Designing an antibody Fv against a Magnetospira anti-sigma factor antagonist

The binder covered a patch of helices and adjoining loops on a putative anti-sigma factor antagonist from Magnetospira sp., a surface where leucines, alanines and valines lay beside arginines and other polar residues. The structures and binding effects described here were all computed, and none was measured.

The target: MDLQHSPTLRKILLGGLESGRHVVVDLGGVSLVDSSALAAFVEAYQKAQTTKKEFILGDAQAPVWRIISLARLDRVLPLYSDPKTMAERLESGLTSV

The starting antibody: VH: QVQLQQSGPGLVKPSGTLSLTCAVSGASISDGHSWSWVRQSPGRGLEWIGGINSAGNTDYSPSLKSRVTMSVDQPKNQFSLHLTSVTAADTAVYYCARGLFYFDYWGQGTLVTVSS VL: DIQLTQSPSSLSVSVGDRVTITCRASQAIQYFLAWYQQKPGKAPKLLLYAVDKLESGVPSRFSGSGSGTDFTLTISSLQPEDFATYYCQHSTYLTFFGGGTKVEIK

Modelled complex:
Amino acid sequence: MDLQHSPTLRKILLGGLESGRHVVVDLGGVSLVDSSALAAFVEAYQKAQTTKKEFILGDAQAPVWRIISLARLDRVLPLYSDPKTMAERLESGLTSV
Amino acid sequence: QVQLQQSGPGLVKPSGTLSLTCAVSGASISDGHSWSWVRQSPGRGLEWIGGINSAGNTDYSPSLKSRVTMSVDQPKNQFSLHLTSVTAADTAVYYCARGLFYFDYWGQGTLVTVSS
Amino acid sequence: DIQLTQSPSSLSVSVGDRVTITCRASQAIQYFLAWYQQKPGKAPKLLLYAVDKLESGVPSRFSGSGSGTDFTLTISSLQPEDFATYYCQHSTYLTFFGGGTKVEIK
Repeated sequence: MDLQHSPTLRKILLGGLESGRHVVVDLGGVSLVDSSALAAFVEAYQKAQTTKKEFILGDAQAPVWRIISLARLDRVLPLYSDPKTMAERLESGLTSV
Repeated sequence: QVQLQQSGPGLVKPSGTLSLTCAVSGASISDGHSWSWVRQSPGRGLEWIGGINSAGNTDYSPSLKSRVTMSVDQPKNQFSLHLTSVTAADTAVYYCARGLFYFDYWGQGTLVTVSS
Repeated sequence: DIQLTQSPSSLSVSVGDRVTITCRASQAIQYFLAWYQQKPGKAPKLLLYAVDKLESGVPSRFSGSGSGTDFTLTISSLQPEDFATYYCQHSTYLTFFGGGTKVEIK
């Protein structure tokens, strides 16, 4: 599965955050991301910070990890290995402090 | 020590095709990096032409898209630019560069003049 | 399309001066803002990425700031090797450059 030239991706991510929801993206089945997808992820992360919502990317496989690292986003984007578990904790209100 | 070395003719006739090649050393062209062509002229400054990733997917500047083709030659560790139907407005210094959002390595530049 | 407008287009300064260059975007942009230095006859050289991150080997007298539509490159104390033209750049899937700011010796 490739995430390329998807203008709806940006709309989906921002729409979720603007509607007051936390957003979790499962990258487990994704083999390629392009610059538009990475830009949308960064914009969503920054939006989540300003609206005090969580934006989480999870389960990125080696090809996607490499693209993120070469774009210098590996220490910027909130990447997790298990996005489903983190999403369940956020929905239940369980957050470690 | 990544190096980008450009080659190609510096003189092209009007209505012809501008063709440039960028040879990459010190890194593999298929290692996940993206590769771009940028040109510079006194009237327009720096202008991004397009980019190509290691999978061969391209993005082109909307103003040039109808005339631009880029490609990768993995065995030669090279990528290329073709710009068709050139006019005097295409006279510029052409650079190849590495990067997706930021260009960290650049070729030496090639002045291409479009003239009879 | 995003237009990047740099100001000033040129300035005359002395070694030791504080230099400030502005890049204004036609739409709000986030994060993907870079600055390049170019000397005559040479390719541009990446100075800053992600608004305020220094590229490896770039002196700490260079700094970046800004958000939304307004971004700034600052040279805290100009050195002789800093006379050059400076460009801002924004990229997502398309890439746009500012018009440049030429920094000249007074």

H: and L: mark the binder's heavy and light chains, and target residues carry no prefix. Numbering is sequential along each chain, without an antibody scheme. Each mutant was built on the best design so far, the working design, and compared with it.

The first mutant changed H:histidine 33 to asparagine, H:asparagine 57 to methionine, H:aspartate 59 to phenylalanine and L:threonine 92 to isoleucine. The histidine had rested on Leu70, the asparagine had hydrogen-bonded to Gln4, and the aspartate had grazed His5. The threonine had touched Ala39 and made a backbone hydrogen bond to Ser35. Predicted affinity turned out far lower. No reliable pose emerged, so the responsible mutation could not be identified.

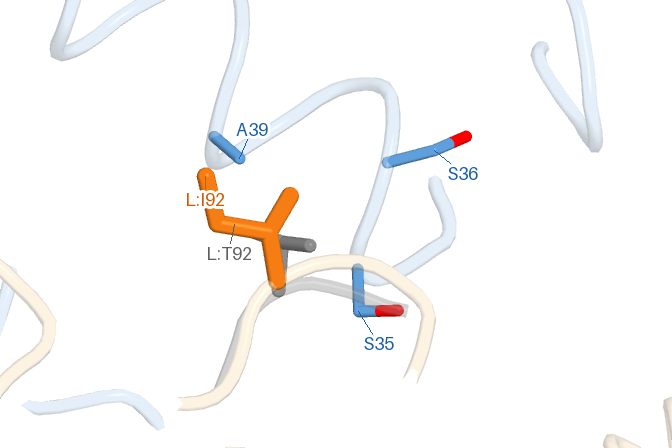
L:threonine 92 to isoleucine, overlaid on the earlier pose near Ser35, Ser36 and Ala39, with the old side chain gray, the new one orange and target residues blue. Only one of the repeated predictions is pictured each time, with dashes for its possible hydrogen bonds; the text follows the consensus of the predictions, so the two can differ.

Next came H:aspartate 104 to tyrosine, at a CDR-H3 position that had formed a salt bridge with Arg72. This mutant was expected to bind more weakly than the working design. Its placement was uncertain, but losing a negative charge beside the arginine was a plausible cause.

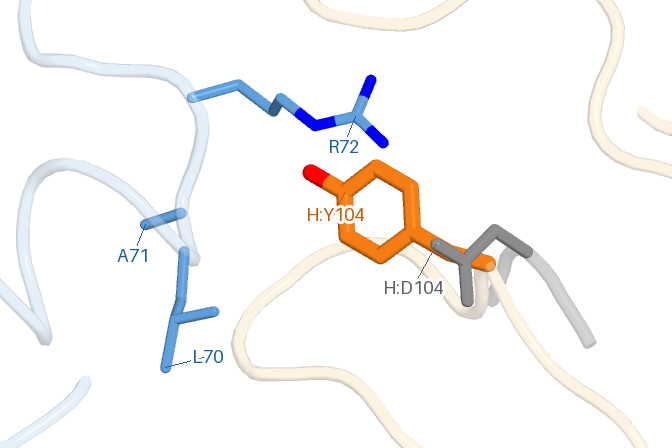
H:aspartate 104 to tyrosine, with Leu70, Ala71 and Arg72.

Consider H:glycine 32 to isoleucine, H:aspartate 59 to asparagine, H:leucine 100 to isoleucine and L:threonine 92 to arginine. The first two had brushed Leu70 and His5 respectively, while the others had both met Ser35. Together the mutations worsened predicted binding and left no trustworthy pose. Crowding where glycine or threonine had been was one possibility.

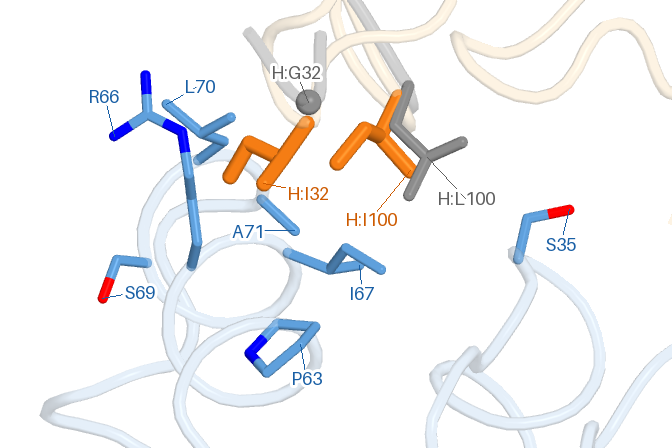
H:glycine 32 and H:leucine 100, each to isoleucine, overlaid on the earlier pose near Ser35, Arg66 and Leu70.

In CDR-H1, H:aspartate 31 to valine replaced a residue that had held Arg66 by a salt bridge and a backbone hydrogen bond. Computed affinity came out lower. The pose was unresolved, though valine's inability to pair with a positive charge probably mattered.

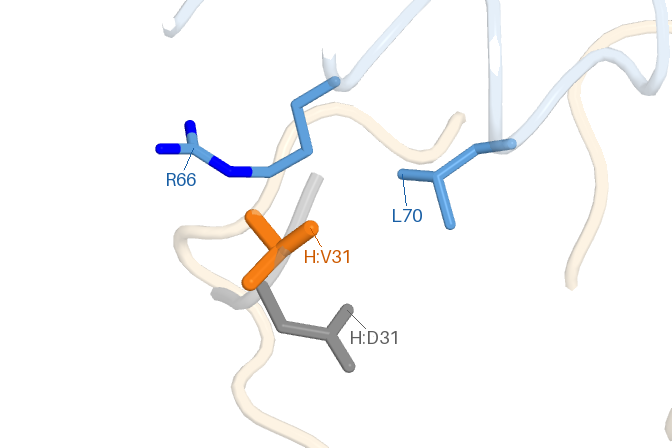
H:aspartate 31 to valine, with Arg66 and Leu70.

Another mutant paired H:alanine 55 to serine, in CDR-H2, with L:glutamine 30 to isoleucine, in CDR-L1. The old residues had only skimmed Leu32 and Gln46 respectively. It was predicted to bind more strongly and became the working design. The serine lightly touched Gln4 and Leu32, while the isoleucine settled against Glu43 and Gln46. Packing along the carbon stems of those polar side chains may have helped, but neither mutation was tested alone.

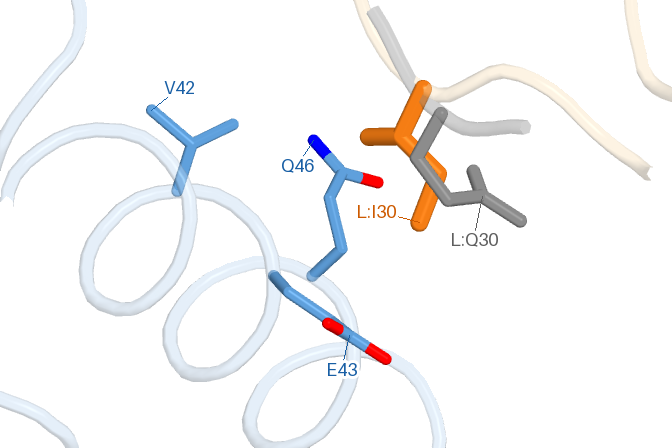
L:glutamine 30 to isoleucine, with Val42, Glu43 and Gln46.

Now take H:aspartate 31 to glutamine, H:histidine 33 to tyrosine, H:aspartate 104 to glycine and L:tyrosine 49 to leucine. H:Asp31 by then only grazed Arg66 and Leu70, the histidine lay on Leu70, and both H:Asp104 and the framework tyrosine engaged Arg72. The set made modelled binding much worse. No dependable pose was found, but replacing two partners of Arg72 at once was likely costly.

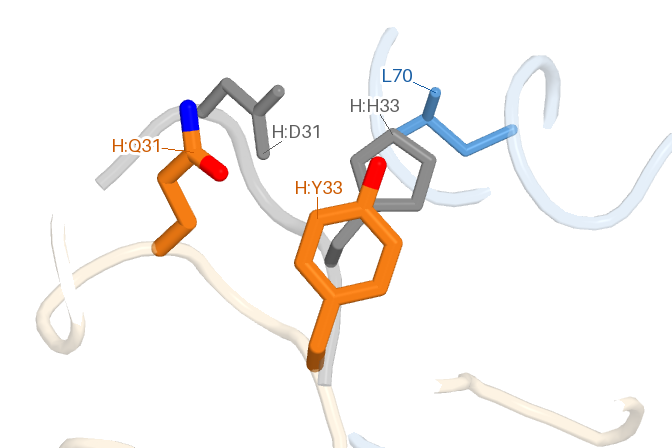
H:histidine 33 to tyrosine and H:aspartate 31 to glutamine, with Leu70.

Then came H:histidine 33 to asparagine, L:isoleucine 30 to proline, L:phenylalanine 32 to tyrosine and L:threonine 92 to arginine. In order, these had contacted Leu70; Glu43 and Gln46; Ala39, Val42 and Leu73; and Ser35 and Ala39. Predicted affinity fell steeply. With no settled pose, one could only suspect that the added polar groups suited this largely nonpolar surface poorly.

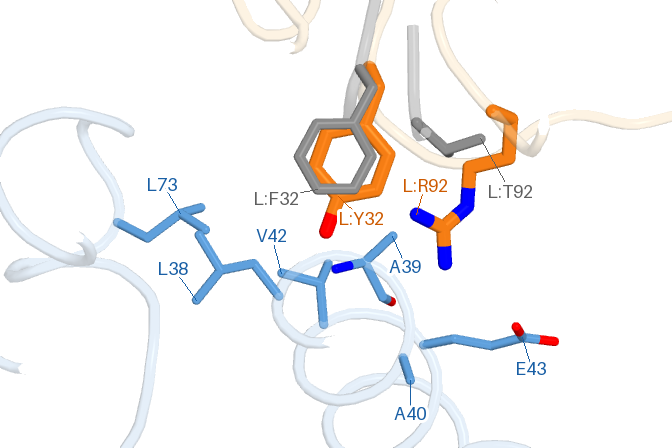
L:phenylalanine 32 to tyrosine and L:threonine 92 to arginine, overlaid on the earlier pose near Ala39, Val42 and Leu73.

Back in CDR-H3, H:leucine 100 to isoleucine was tried alone, the leucine now lying against Leu70 and Ala71. The mutant was expected to bind more tightly and was carried forward. Isoleucine kept the same partners, while L:Ile30 gained Val42 and H:Asp59 lost a hydrogen bond to His5. Branching nearer the backbone may have fitted better, although the local contacts did not explain the gain.

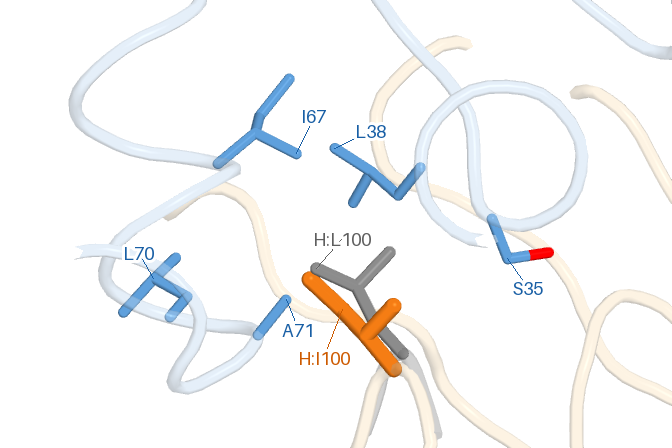
H:leucine 100 to isoleucine, with Ile67, Leu70 and Ala71.

Consider next H:isoleucine 100 to asparagine with L:tyrosine 93 to phenylalanine. The isoleucine had covered Leu70 and Ala71, and the CDR-L3 tyrosine had leaned on His5 and Ser36. The pair sharply weakened computed binding, and the pose was uncertain. A polar amide probably suited the hydrophobic patch badly, though the missing tyrosine hydroxyl could also have counted.

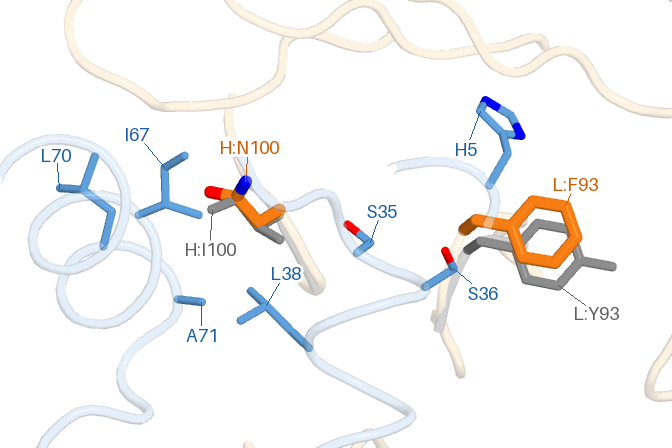
H:isoleucine 100 to asparagine and L:tyrosine 93 to phenylalanine, with His5, Ser36, Leu70 and Ala71.

The following mutant changed H:asparagine 57 to arginine, L:tyrosine 31 to phenylalanine, L:phenylalanine 32 to tyrosine and L:tyrosine 49 to isoleucine. The asparagine had bonded to Gln4, the neighboring CDR-L1 rings had covered Ala39, Val42, Leu73 and Val76, and both tyrosines had contacted Arg72. Modelled affinity turned out much lower. No credible pose was available to separate the effects.

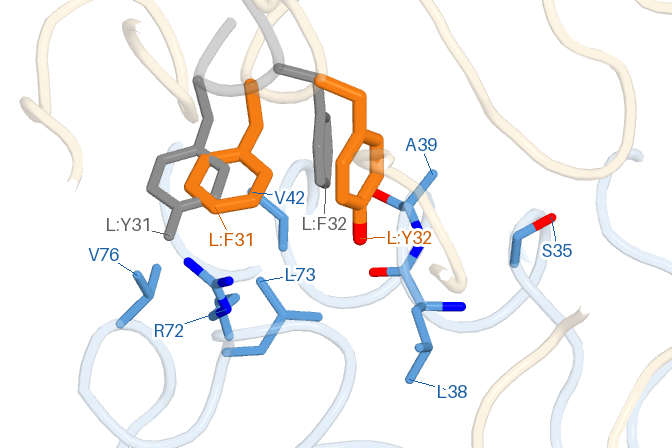
L:tyrosine 31 to phenylalanine and L:phenylalanine 32 to tyrosine, with Ala39, Val42, Arg72 and Leu73.

H:glycine 32 to arginine put a long side chain where CDR-H1 had just brushed Leu70. This mutant was predicted to bind far more weakly. The arginine lay against Arg66 and Ile67, H:Asp31 regained its salt bridge, and L:Ile30 lost Val42. Positive charge beside Arg66, or the loss of glycine's flexibility, may have outweighed the added contacts.

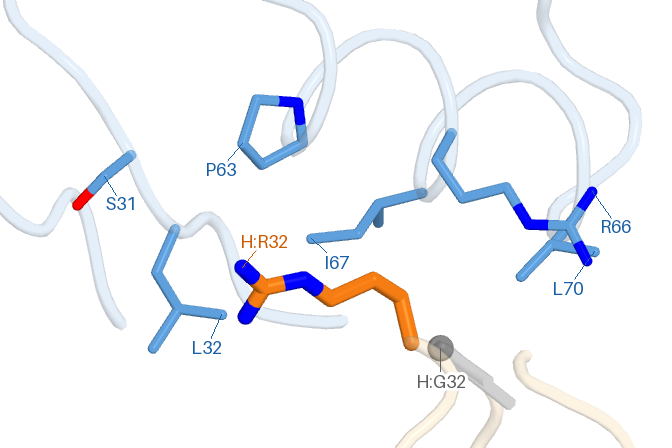
H:glycine 32 to arginine, with Arg66, Ile67 and Leu70.

Take H:aspartate 104 to glutamate with L:tyrosine 31 to phenylalanine. The aspartate had paired with Arg72, while the tyrosine had hydrogen-bonded to that residue's backbone and covered Val42, Leu73 and Val76. Predicted binding was about unchanged, and the working design stayed. Glutamate kept the salt bridge, and phenylalanine kept the packing without the hydrogen bond. New bonds from H:Asp31 to Arg66 and H:Asp59 to His5 perhaps offset that loss.

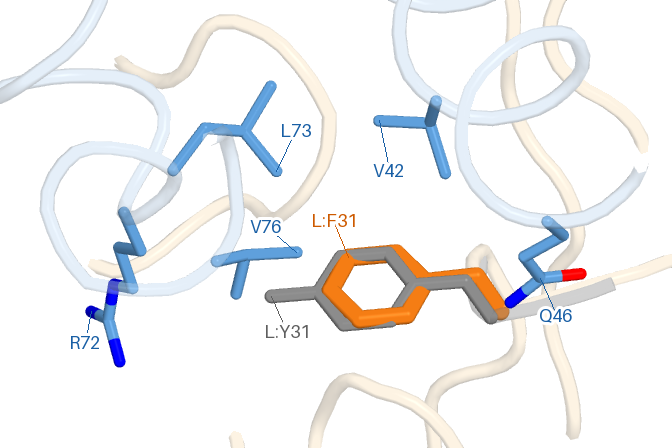
L:tyrosine 31 to phenylalanine, with Val42, Arg72, Leu73 and Val76.

H:aspartate 104 to glutamate was then combined with H:phenylalanine 101 to isoleucine, altering both the partner of Arg72 and a CDR-H3 ring that had spanned Ser35, Leu38 and Ala71. Computed affinity came out far lower. The isoleucine retained only Ala71, and the glutamate scarcely reached Arg72. H:Tyr102 also left Arg72 and L:Ile30 lost Val42 and Gln46, although H:Ile100 and L:Phe32 gained packing. The loosened hold on Arg72 in this combination was a possible cause.

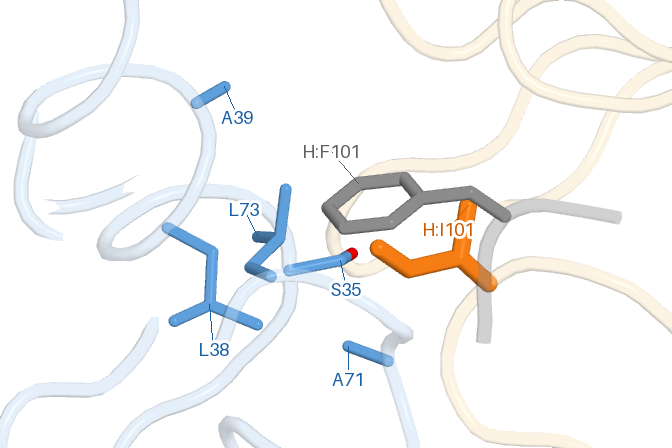
H:phenylalanine 101 to isoleucine, with Ser35, Leu38 and Ala71.

H:phenylalanine 101 to asparagine replaced the same ring, alongside L:leucine 94 to aspartate at a CDR-L3 position with no lasting target contact. The mutant was expected to bind much more weakly and could not be placed reliably. Polarity beside Leu38 and Ala71 may have hurt, or the new charge may have disturbed CDR-L3.

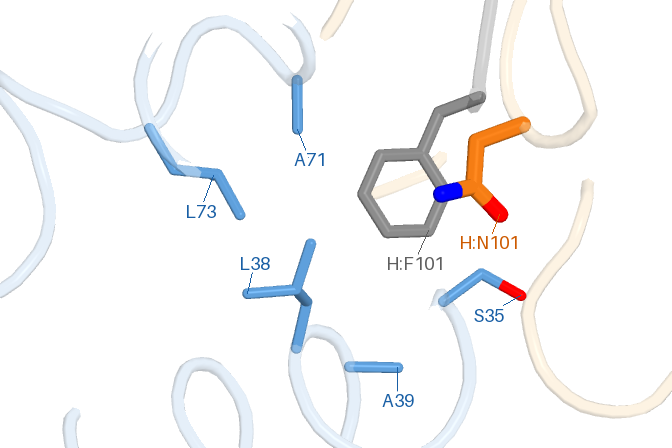
H:phenylalanine 101 to asparagine, overlaid on the earlier pose near Ser35, Leu38 and Ala71.

Consider H:histidine 33 to tryptophan, H:aspartate 59 to asparagine, H:phenylalanine 101 to isoleucine and L:threonine 92 to asparagine. In order, these had touched Leu70; His5, faintly; Ser35, Leu38 and Ala71; and Ser35 and Ala39. The set improved predicted binding and was kept. Tryptophan lay on Leu70 and isoleucine on Ala71, while the asparagines made little or no contact. Elsewhere H:Asp31 paired with Arg66, H:Asn53 reached Leu32 and H:Ile100 reached Ile67, though H:Tyr102 and L:Ile30 again lost packing. The larger ring and new contacts may have compensated for a smaller residue at H:101, but no single mutation could be credited.

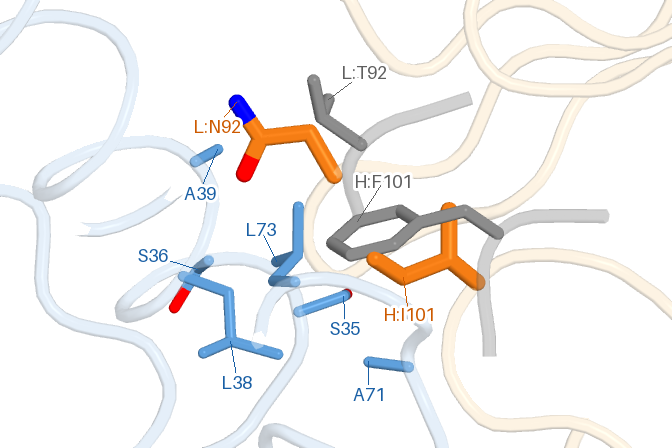
H:phenylalanine 101 to isoleucine and L:threonine 92 to asparagine, with Ser35, Ala39 and Ala71.

That mutant was the best overall, with a confidently modelled interface and predicted binding far better than at the start. It also carried the earlier H:Ser55, H:Ile100 and L:Ile30.

The final design: VH: QVQLQQSGPGLVKPSGTLSLTCAVSGASISDGWSWSWVRQSPGRGLEWIGGINSSGNTNYSPSLKSRVTMSVDQPKNQFSLHLTSVTAADTAVYYCARGIIYFDYWGQGTLVTVSS VL: DIQLTQSPSSLSVSVGDRVTITCRASQAIIYFLAWYQQKPGKAPKLLLYAVDKLESGVPSRFSGSGSGTDFTLTISSLQPEDFATYYCQHSNYLTFFGGGTKVEIK

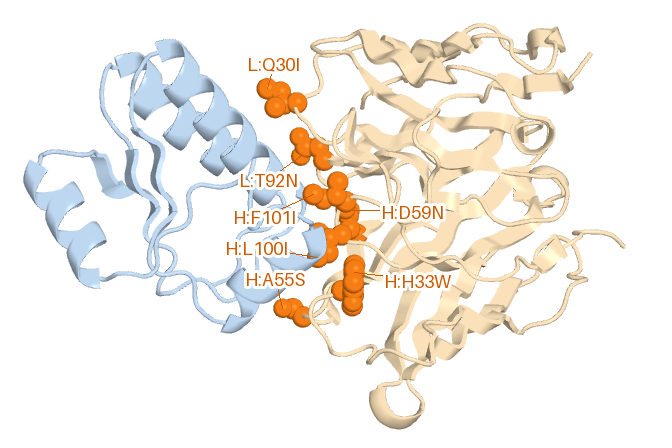
The final complex, with the target pale blue, the binder pale orange and side chains that differ from the start as orange spheres.

So what did this target want? The predictions favored nonpolar cover for its helices: H:Ile100 over Ile67, Leu70 and Ala71, a ring such as H:Trp33 on Leu70, and a hydrophobic residue at H:101, where isoleucine succeeded in only one of two combinations. On the light chain they favored aromatics at L:31 and L:32 across Leu38, Ala39, Val42, Leu73 and Val76, with L:Ile30 beside Glu43.

Around that core, they favored acidic partners for the arginines: H:Asp31 for Arg66, and L:Glu55, backed by the ring of L:Tyr49, for Arg72. An acid at H:104 also seemed worth keeping, although its salt bridge was not among the final model's main contacts. H:Asn53 and L:Tyr93 supplied hydrogen bonds to Gln4 and Ser35. The predictions argued against removing the acids at H:31 and H:104, against bulk at H:32 and, less certainly because other mutations came along, against asparagine at H:33, H:100 or H:101, tyrosine at L:32 and arginine at L:92.